The target is an MSF1-domain-containing protein from Gloniaceae.

Target sequence: MKVFSTSTEFDYSWEEVSTSNWRKYGPWNEKTPHVIAVDTLSRTIDPETGILRTERLITCRQSAPKWVNSLLGCQDTSHVYETSYVDPKAKKVTMCSMNMTCSNLLSVRETVVYQPSASAPDSRTMFQQQAKITALCGGWQKIKNSIEQFTVERFQQNAVKGREGFEMVLEMSRKVFAHEREMRRLQEVRV

Starting binder: SFFFFLDFFDPAFYLLLALIKFASGKISFDELEKVKSEAKDDGDSEEFRKAFDLIEEFLKEKRER

Structure prediction before any mutation:
């Protein structure tokens, strides 16, 4: 097993980030054209804590060379299972993801946390990401280590692209929220 | 959740899956050789070359046994 960990900040409030997260795979994100479906499997609120739990199935499709299907038996579609927790009292979003596709060969388990930045809690959000990567090829430790290392490096590169895509969503959402706040302010002044 | 979303399924990654299947006994030495042959011109990125070289290294080790 190899672990990838990173921490960075977005120049957006936790309220902006937590709201925009539901639009991450929407049309404002130009970095996710291969995501073809996002299905909400459940959404519940814990009556004791107020925590919103959401389960989603994310479906991706990409064209593959013919040898992939014929020699490996791989399909053009893949699935990721996501569980998320929004705690409004703690101002914490936690997202846990795992691959459903090829899970007998490679396990990737990701945890993402969004919290207000300690240095600027009203305007910045801390993003923390960890991925645990396990190649399931027992007895071949050198191969296992090499595959896990390659996957960590790919995950790191793709994480950069993913953050860029989410930034596009955050920017568009900021414009919408700023317009909404200005309209409400003008209405309050008239009263 | 970025695991499968950002060009994750490309020629380099498919080579990794082939190697995992080989190490798991799910494809033979001959099938992995065919993967290498079929994939030879599918990419030219640094990552693709690293994955291709990794397959070559383990084919060489297995051939010597």
């Amino acid at each position: 097993m190899k672990v990838f960990s990173t921490s960075t900040e977005f120049d957006y409030s936790w309220e902006e980030v937590s709201t925009s997260n539901w639009r991450k795979y929407g049309p404002w994100n130009e970095k996710t054209p291969h995501v073809i479906a996002v299905d909400t499997l459940s959404r519940t609120i814990d009556p004791e804590t107020g925590i919103l739990r959401t389960e989603r199935l994310i479906t991706c499709r990409q064209s593959a060379p013919k040898w992939v299907n014929s020699l490996l038996g791989c399909q053009d579609t893949s699935h990721v299972y996501e569980t998320s927790y929004v705690d409004p009292k703690a101002k914490k979003v936690t997202m846990c993801s795992m691959n459903m596709t090829c899970s007998n060969l490679l396990s990737v388990r990701e945890t993402v946390v969004y919290q207000p930045s300690a240095s600027a809690p009203d305007s910045r959000t801390m993003f923390q990401q960890q991925a645990k990567i396990t190649a399931l090829c027992g007895g071949w430790q050198k191969i296992k280590n090499s595959i896990e290392q390659f996957t960590v490096e790919r995950f790191q590169q793709n994480a950069v692209k993913g953050r860029e895509g989410f930034e596009m969503v955050l920017e568009m959402s900021r414009k919408v929220f700023a317009h909404e706040r200005e309209m409400r302010r003008l209405q309050e002044v008239r009263v | 959740s970025f695991f499968f979303f950002l060009d994750f399924f490309d020629p380099a990654f498919y080579l990794l899956l082939a190697l995992i299947k080989f190490a798991s006994g799910k494809i033979s030495f001959d099938e992995l050789e065919k993967v290498k042959s079929e994939a030879k011109d599918d990419g030219d990125s640094e990552e693709f070359r690293k994955a291709f070289d990794l397959i070559e290294e383990f084919l060489k080790e297995k051939r010597e046994r």

Every structure and every effect on binding below is a computed prediction, presumably a reasonable guess, and none is a measurement.

Step 1 mutates the starting binder with Leu54→Ile and Phe58→Ala, and the pair is predicted to be beneficial. Both sit in the binder's third helix. Ile54 rests against target Ser146, as the leucine did. Ala58 keeps the phenylalanine's contact with target Ile143 and also meets Trp140, perhaps because a small side chain lets the helix settle closer. Nearby, binder Lys50 gains a salt bridge to target Glu153. This design becomes the template, the best so far and the base for further mutations.

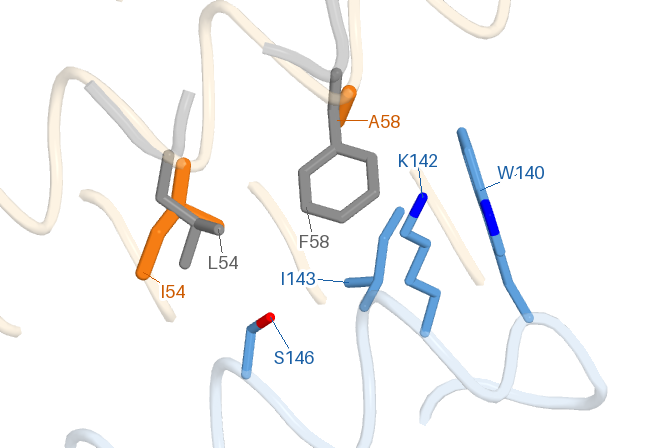
Phe58→Ala and Leu54→Ile beside target Trp140, Lys142, Ile143 and Ser146, with old side chains gray, new ones orange and target residues blue. The close-ups each come from a single predicted structure, whose polar contacts are dashed; a bond that most other predictions lack is treated as absent in the text.

Step 2 combines Phe3→His, Asp10→Ala and Phe13→Gln. Predicted affinity is higher, and all three enter the template. In the binder's N-terminal loop, position 3 trades target Asn99 and Val108 for Phe155, while Ala10 gives up a salt bridge to target Arg154. In the first helix, Phe13 lay against target Leu106, whereas Gln13 lies against Phe150 and hydrogen-bonds to Thr151. Binder Leu17 now reaches target Leu72 and Leu106. A better-seated helix may outweigh the lost salt bridge, though no single mutation can be credited.

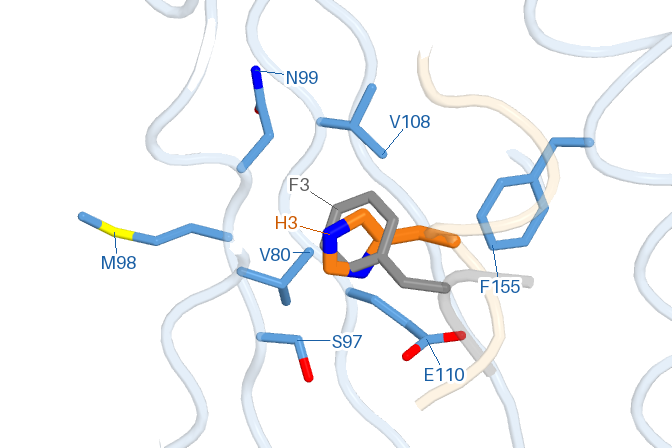
Phe3→His with target Asn99, Val108 and Phe155.

Step 3 tries Phe8→Trp, Leu15→His and Ala39→Ser, which ranks far worse and is discarded. The binder shifts on the target. Loop residue Phe8 sat among target Gln62, Ser78, Thr101 and Cys102, but the larger tryptophan ends up at Val108 and Phe155. Binder positions 15 and 39 both lose target Trp67, with His15 turning to Phe150. Polar replacements plausibly make poorer partners for that indole ring.

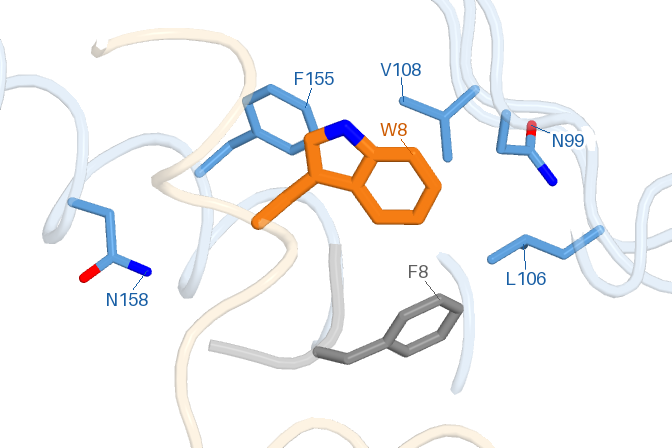
Phe8→Trp near target Leu106, Val108 and Phe155, with the old binder laid onto the new pose.

In step 4, Leu6→Arg and Leu17→Arg are predicted to be strongly deleterious, so the template stands. Position 6 loses its backbone hydrogen bond to target Arg154 and only grazes His34. Leu17 was nestled among target Leu72, Cys102, Leu105 and Leu106; the arginine instead meets Cys74 and hydrogen-bonds to the backbone of Thr77, and the pose moves. A charge is probably hard to accommodate in that leucine-rich patch.

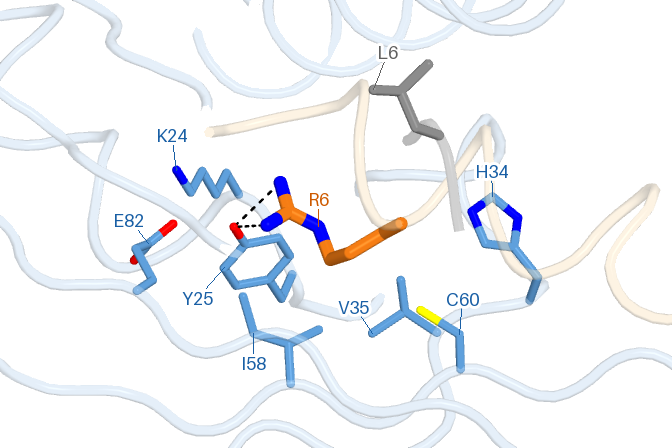
Leu6→Arg near target Tyr25, His34 and Glu82, with the old binder laid onto the new pose.

Step 5, Phe5→Tyr with Leu6→Asp, is predicted to be neutral and is not kept. Position 5 moves from target His34 to Asn158. Asp6 loses the backbone bond to target Arg154, but neighboring binder Asp7 gains a salt bridge to that arginine. The loop seems able to swap one contact for another at little cost.

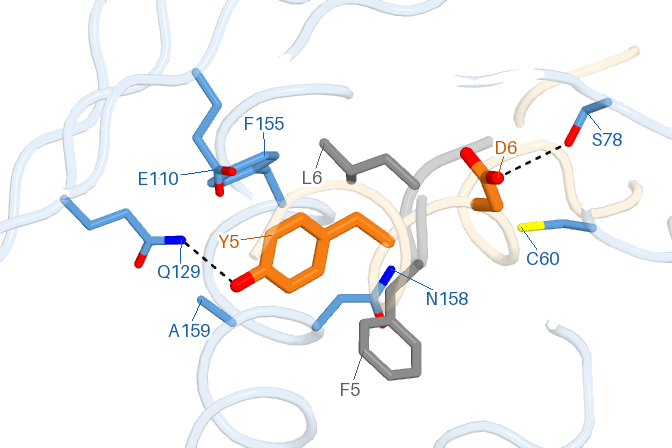
Phe5→Tyr and Leu6→Asp with target Ser78, Phe155 and Asn158.

Step 6 introduces His3→Tyr and the reversion Ala58→Phe. The design ranks about the same, leaving the template unchanged. Tyr3 leaves target Phe155 for Tyr25, Thr32 and Gly162, hydrogen-bonding to the glycine's backbone. Phe58 touches target Trp140 and Ile143, while binder Ala23 loses Cys137 and Trp140. Gains and losses may cancel, but the result gives no support to crediting Ala58 alone for step 1.

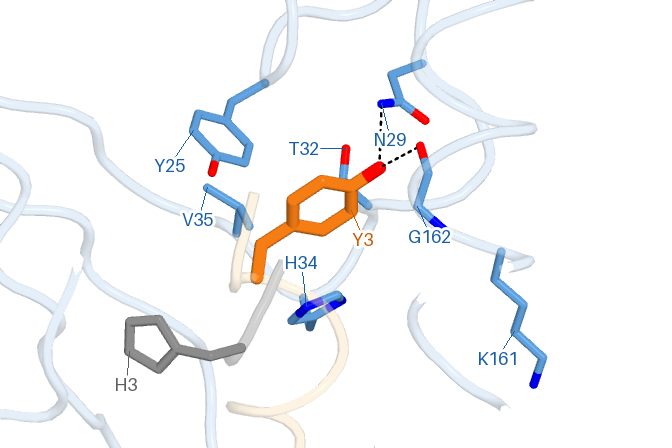
His3→Tyr among target Tyr25, Thr32 and Gly162, with the old binder laid onto the new pose.

With Lys26→Glu and Glu57→Gln in step 7, predicted affinity hardly changes, and neither is adopted. Loop position 26 has no lasting target contact with either charge. In the third helix, the uncharged Gln57 forfeits a salt bridge to target Lys142, which suggests that this ion pair contributes little.

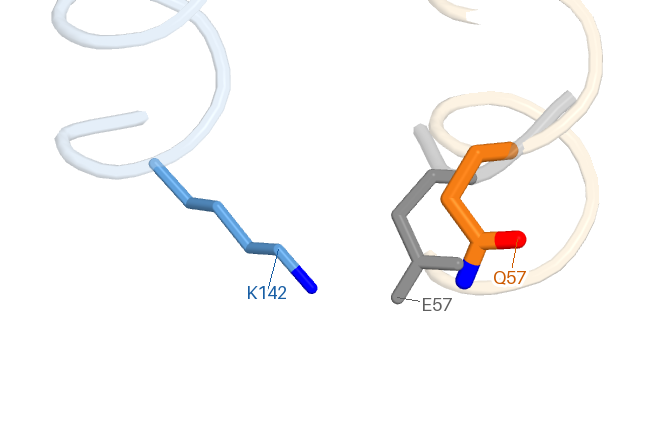
Glu57→Gln beside target Lys142.

Step 8 makes Leu15→Ala, Leu16→His and Lys40→Tyr. The predicted effect is strongly negative, and the set is dropped. Ala15 no longer reaches target Trp67. Leu16 covered target Ile147 and Phe150, but histidine retains only Phe150, and the binder is displaced. Position 40 stays clear of the target throughout. The likeliest cause is the loss of adjacent hydrophobic side chains from the first helix.

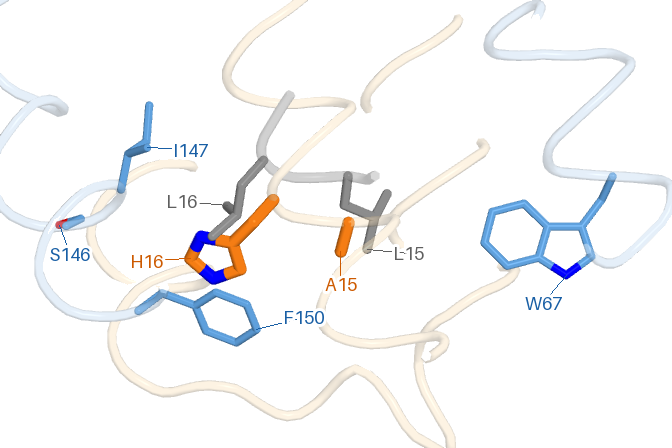
Leu16→His and Leu15→Ala with target Trp67, Ile147 and Phe150.

Step 9 pairs Val35→Met with Lys50→Asn and ranks worse, so the template is retained. In the second helix, Met35 touches target Trp67 and Leu71 just as valine did. In the third, the shorter Asn50 all but loses target Phe150. Lysine's long aliphatic stem may cover that ring better, although a cost from the more flexible methionine cannot be excluded.

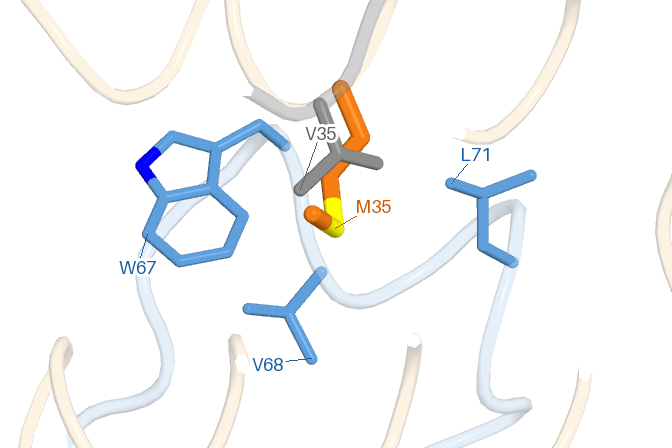
Val35→Met against target Trp67, Val68 and Leu71.

For step 10's Phe2→Trp, Asp7→Leu and Gln13→Ser, predicted affinity is lower, and none is carried forward. The loop finds new partners in a shifted pose: position 2 leaves target Gly162 for Glu82, Met95 and a backbone bond to Glu110, and Leu7 makes backbone bonds to target His34 and Asn158. Ser13, however, loses the glutamine's hold on target Phe150 and Thr151, and binder Leu17 slips off target Leu105 and Leu106. Extra loop contacts apparently do not repay a loosened first helix.

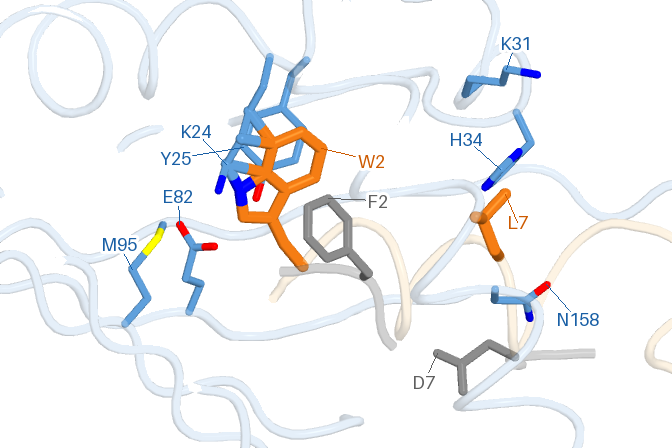
Phe2→Trp and Asp7→Leu with target His34, Glu82, Met95 and Asn158.

Step 11 brings Leu6→Glu and Ser24→Gln. The predicted effect is positive, and this becomes the new template. Glu6 gives up the backbone bond to target Arg154 and only skims His34 and Lys161, though its charge may suit that basic neighborhood. At the end of the first helix, Ser24 made only glancing contact with target Leu136 and Cys137, whereas the longer Gln24 hydrogen-bonds to the backbones of Asn104 and Leu136. Since an acid at position 6 brought no gain in step 5, the glutamine is the more plausible contributor.

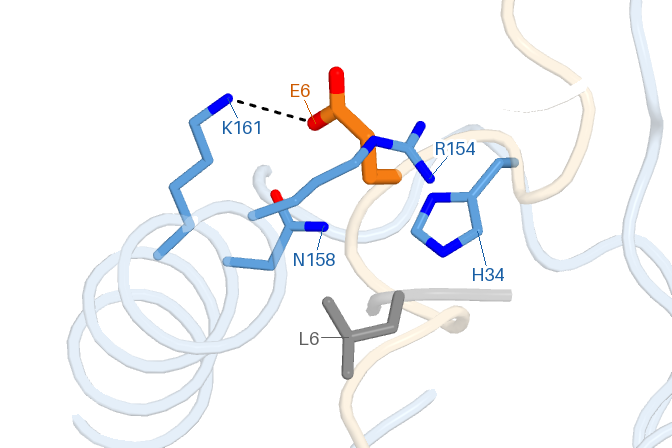
Leu6→Glu near target His34, Arg154 and Lys161, with the old binder laid onto the new pose.

Step 12 tests His3→Glu and Phe5→Ile, which rank level with the template and are set aside. Both old residues only brushed target His34. Glu3 forms a salt bridge with target Lys24 but also approaches the like-charged Glu110, so attraction and repulsion may offset each other. Ile5 meets target Gln62 and Val80, while binder Phe9 loses target Cys74.

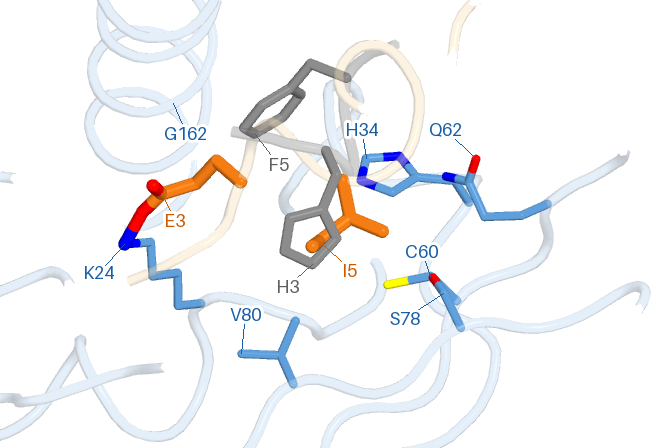
His3→Glu and Phe5→Ile near target Lys24, Gln62 and Val80, with the old binder laid onto the new pose.

Phe4→Ile and Phe48→Met, in step 13, are predicted to be neutral, and the template stays. Neither phenylalanine had a stable target contact, nor does Met48. Ile4 finds hydrophobic partners in target Val108 and Phe155, but binder Phe9 comes away from target Cys74 and Thr101. Again the loop appears to redistribute its contacts without net benefit.

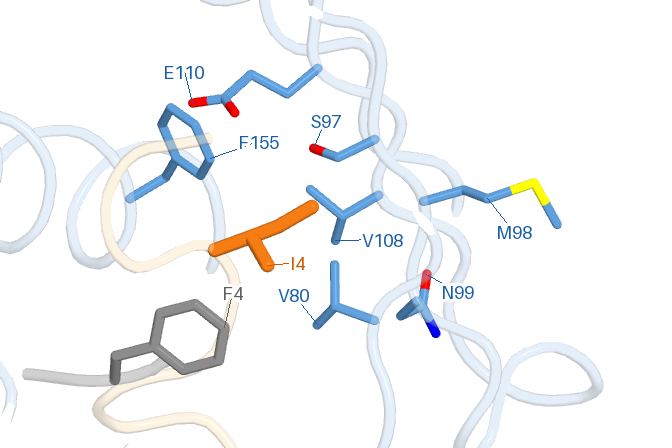
Phe4→Ile by target Val108 and Phe155, with the old binder laid onto the new pose.

Step 14 takes His3→Glu together with Asp7→Leu. Predicted affinity is essentially unchanged, and they are not retained. Glu3 now only grazes target Asn158. Leu7 loses the aspartate's hydrogen bond to target Ser63 but preserves the backbone bond to Arg154, which needs no particular side chain. Its tolerance here suggests that the other mutations mattered more in step 10.

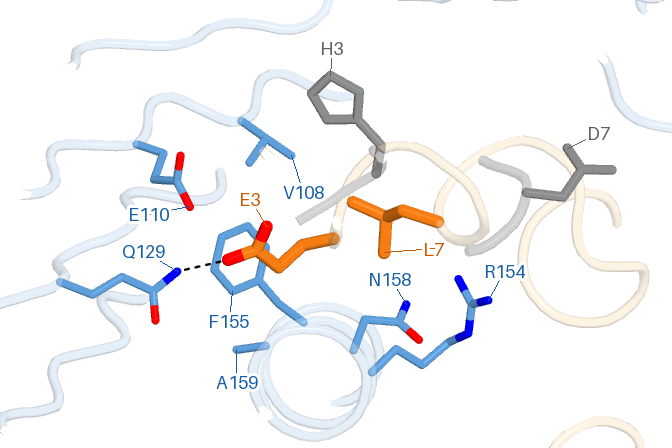
His3→Glu and Asp7→Leu with target Glu110, Arg154 and Asn158.

Step 15 applies His3→Gly, Ile20→Phe and Glu47→Ser, and ranks far worse; the template holds. Gly3 remains marginal to the interface. Ile20 fitted among target Leu105, Leu106, Ala135, Cys137 and Ile147. Phenylalanine loses Ala135 and the pose changes, so the ring may be too bulky for this pocket. In the third helix, Ser47 stays on target Phe150 but exchanges the salt bridge with Arg154 for a hydrogen bond to Gln157, another possible cost.

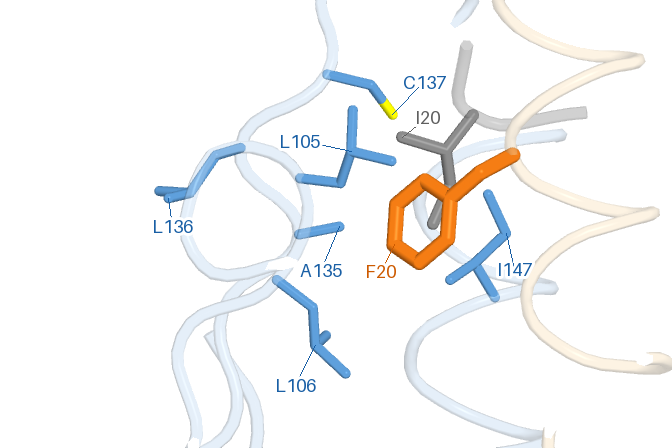
Ile20→Phe among target Leu105, Leu106, Ala135, Cys137 and Ile147.

In step 16, Phe4→Trp and Glu6→Arg are predicted to be deleterious and are rejected. Trp4 gains contacts that the phenylalanine lacked, with target Asn99, Val108 and Phe155. Arg6 leans on target His34 but puts a positive charge near Lys161, and elsewhere binder Glu61 loses its salt bridge to target Lys142. Repulsion at position 6 would fit the better showing of leucine, aspartate and glutamate there.

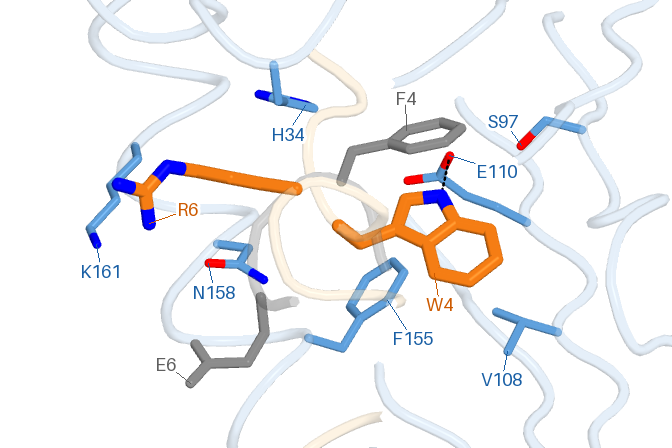
Phe4→Trp and Glu6→Arg near target His34, Val108, Phe155 and Lys161, with the old binder laid onto the new pose.

Step 17 joins Phe2→Tyr to His3→Glu. The predicted effect is negligible, so nothing is carried over. Either ring at position 2 makes only faint contact with target Glu110. Glu3 comes near that same acid without an evident penalty, as might be expected of a loosely held chain end.

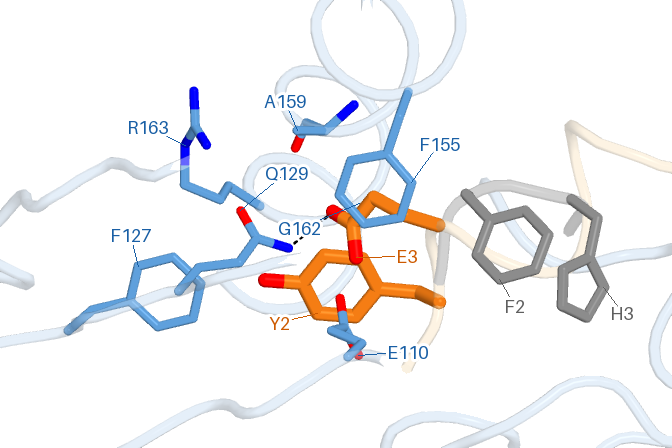
Phe2→Tyr and His3→Glu near target Glu110, Phe155 and Gly162, with the old binder laid onto the new pose.

Step 18, Asp7→Glu with Leu16→Met, ranks about the same and does not replace the template. Glu7 loses the hydrogen bond to target Ser63, keeps the backbone bond to Arg154, and extends to Asn158 and a salt bridge with Lys161. Met16 covers target Ile147 and Phe150 as leucine did, which the histidine of step 8 failed to do. Hydrophobic character seems to matter more here than exact shape.

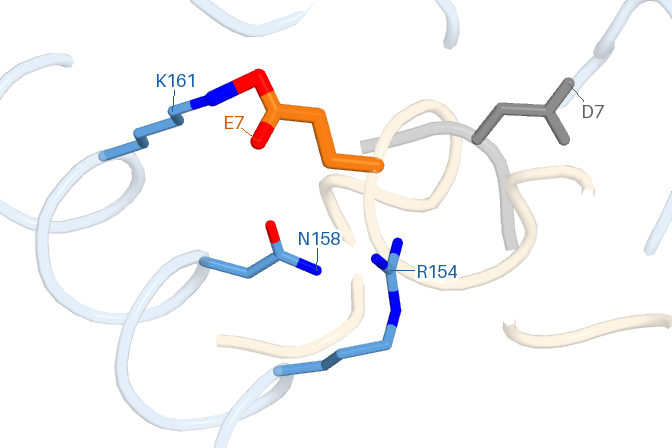
Asp7→Glu with target Arg154, Asn158 and Lys161, with the old binder laid onto the new pose.

The best design overall is the template from step 11, carrying Phe3→His, Leu6→Glu, Asp10→Ala, Phe13→Gln, Ser24→Gln, Leu54→Ile and Phe58→Ala. It ranks far better than the starting binder, and its interface is predicted with confidence.

Final binder: SFHFFEDFFAPAQYLLLALIKFAQGKISFDELEKVKSEAKDDGDSEEFRKAFDIIEEALKEKRER

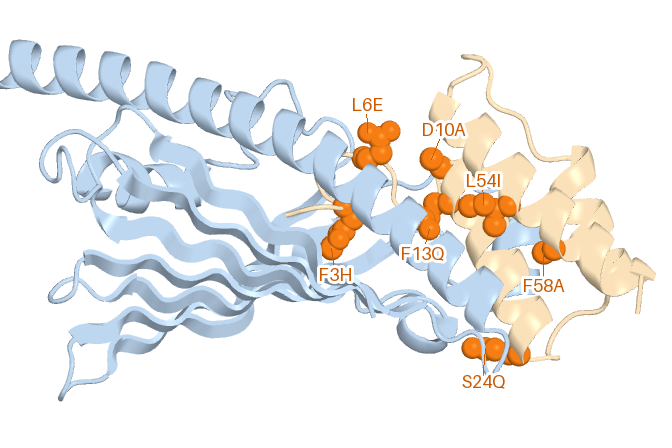
The final complex, with the target pale blue, the binder pale orange and side chains that differ from the start as orange spheres.

Because mutations always came in groups, the preferences at individual positions are inferences. Above all, the predictions favor a hydrophobic face on the binder's first helix: leucine or methionine at 16 for target Ile147 and Phe150, Leu17 for target Leu72, Leu105 and Leu106, and Ile20 for the pocket around target Ala135 and Cys137. They also favor keeping Leu15, along with glutamines at 13 and 24, long enough to hydrogen-bond to target Thr151 or Arg154 and to the backbones of Asn104 and Leu136.

Around this core, binder Phe8 and Phe9 supply aromatic contacts from the loop, and Val35 meets target Trp67. The predictions favor long charged residues at binder positions 47 and 50, which lie across target Phe150 and pair with Arg154 and Glu153. Binder positions 2 to 5 and 7 look fairly permissive, and added contacts there bring no evident gain. The changes to avoid are those that accompany the predicted losses: arginine at binder position 6, shorter side chains at 13, 47 or 50, bulkier ones at 8 or 20, and polar or truncated replacements for the leucines at 15 to 17.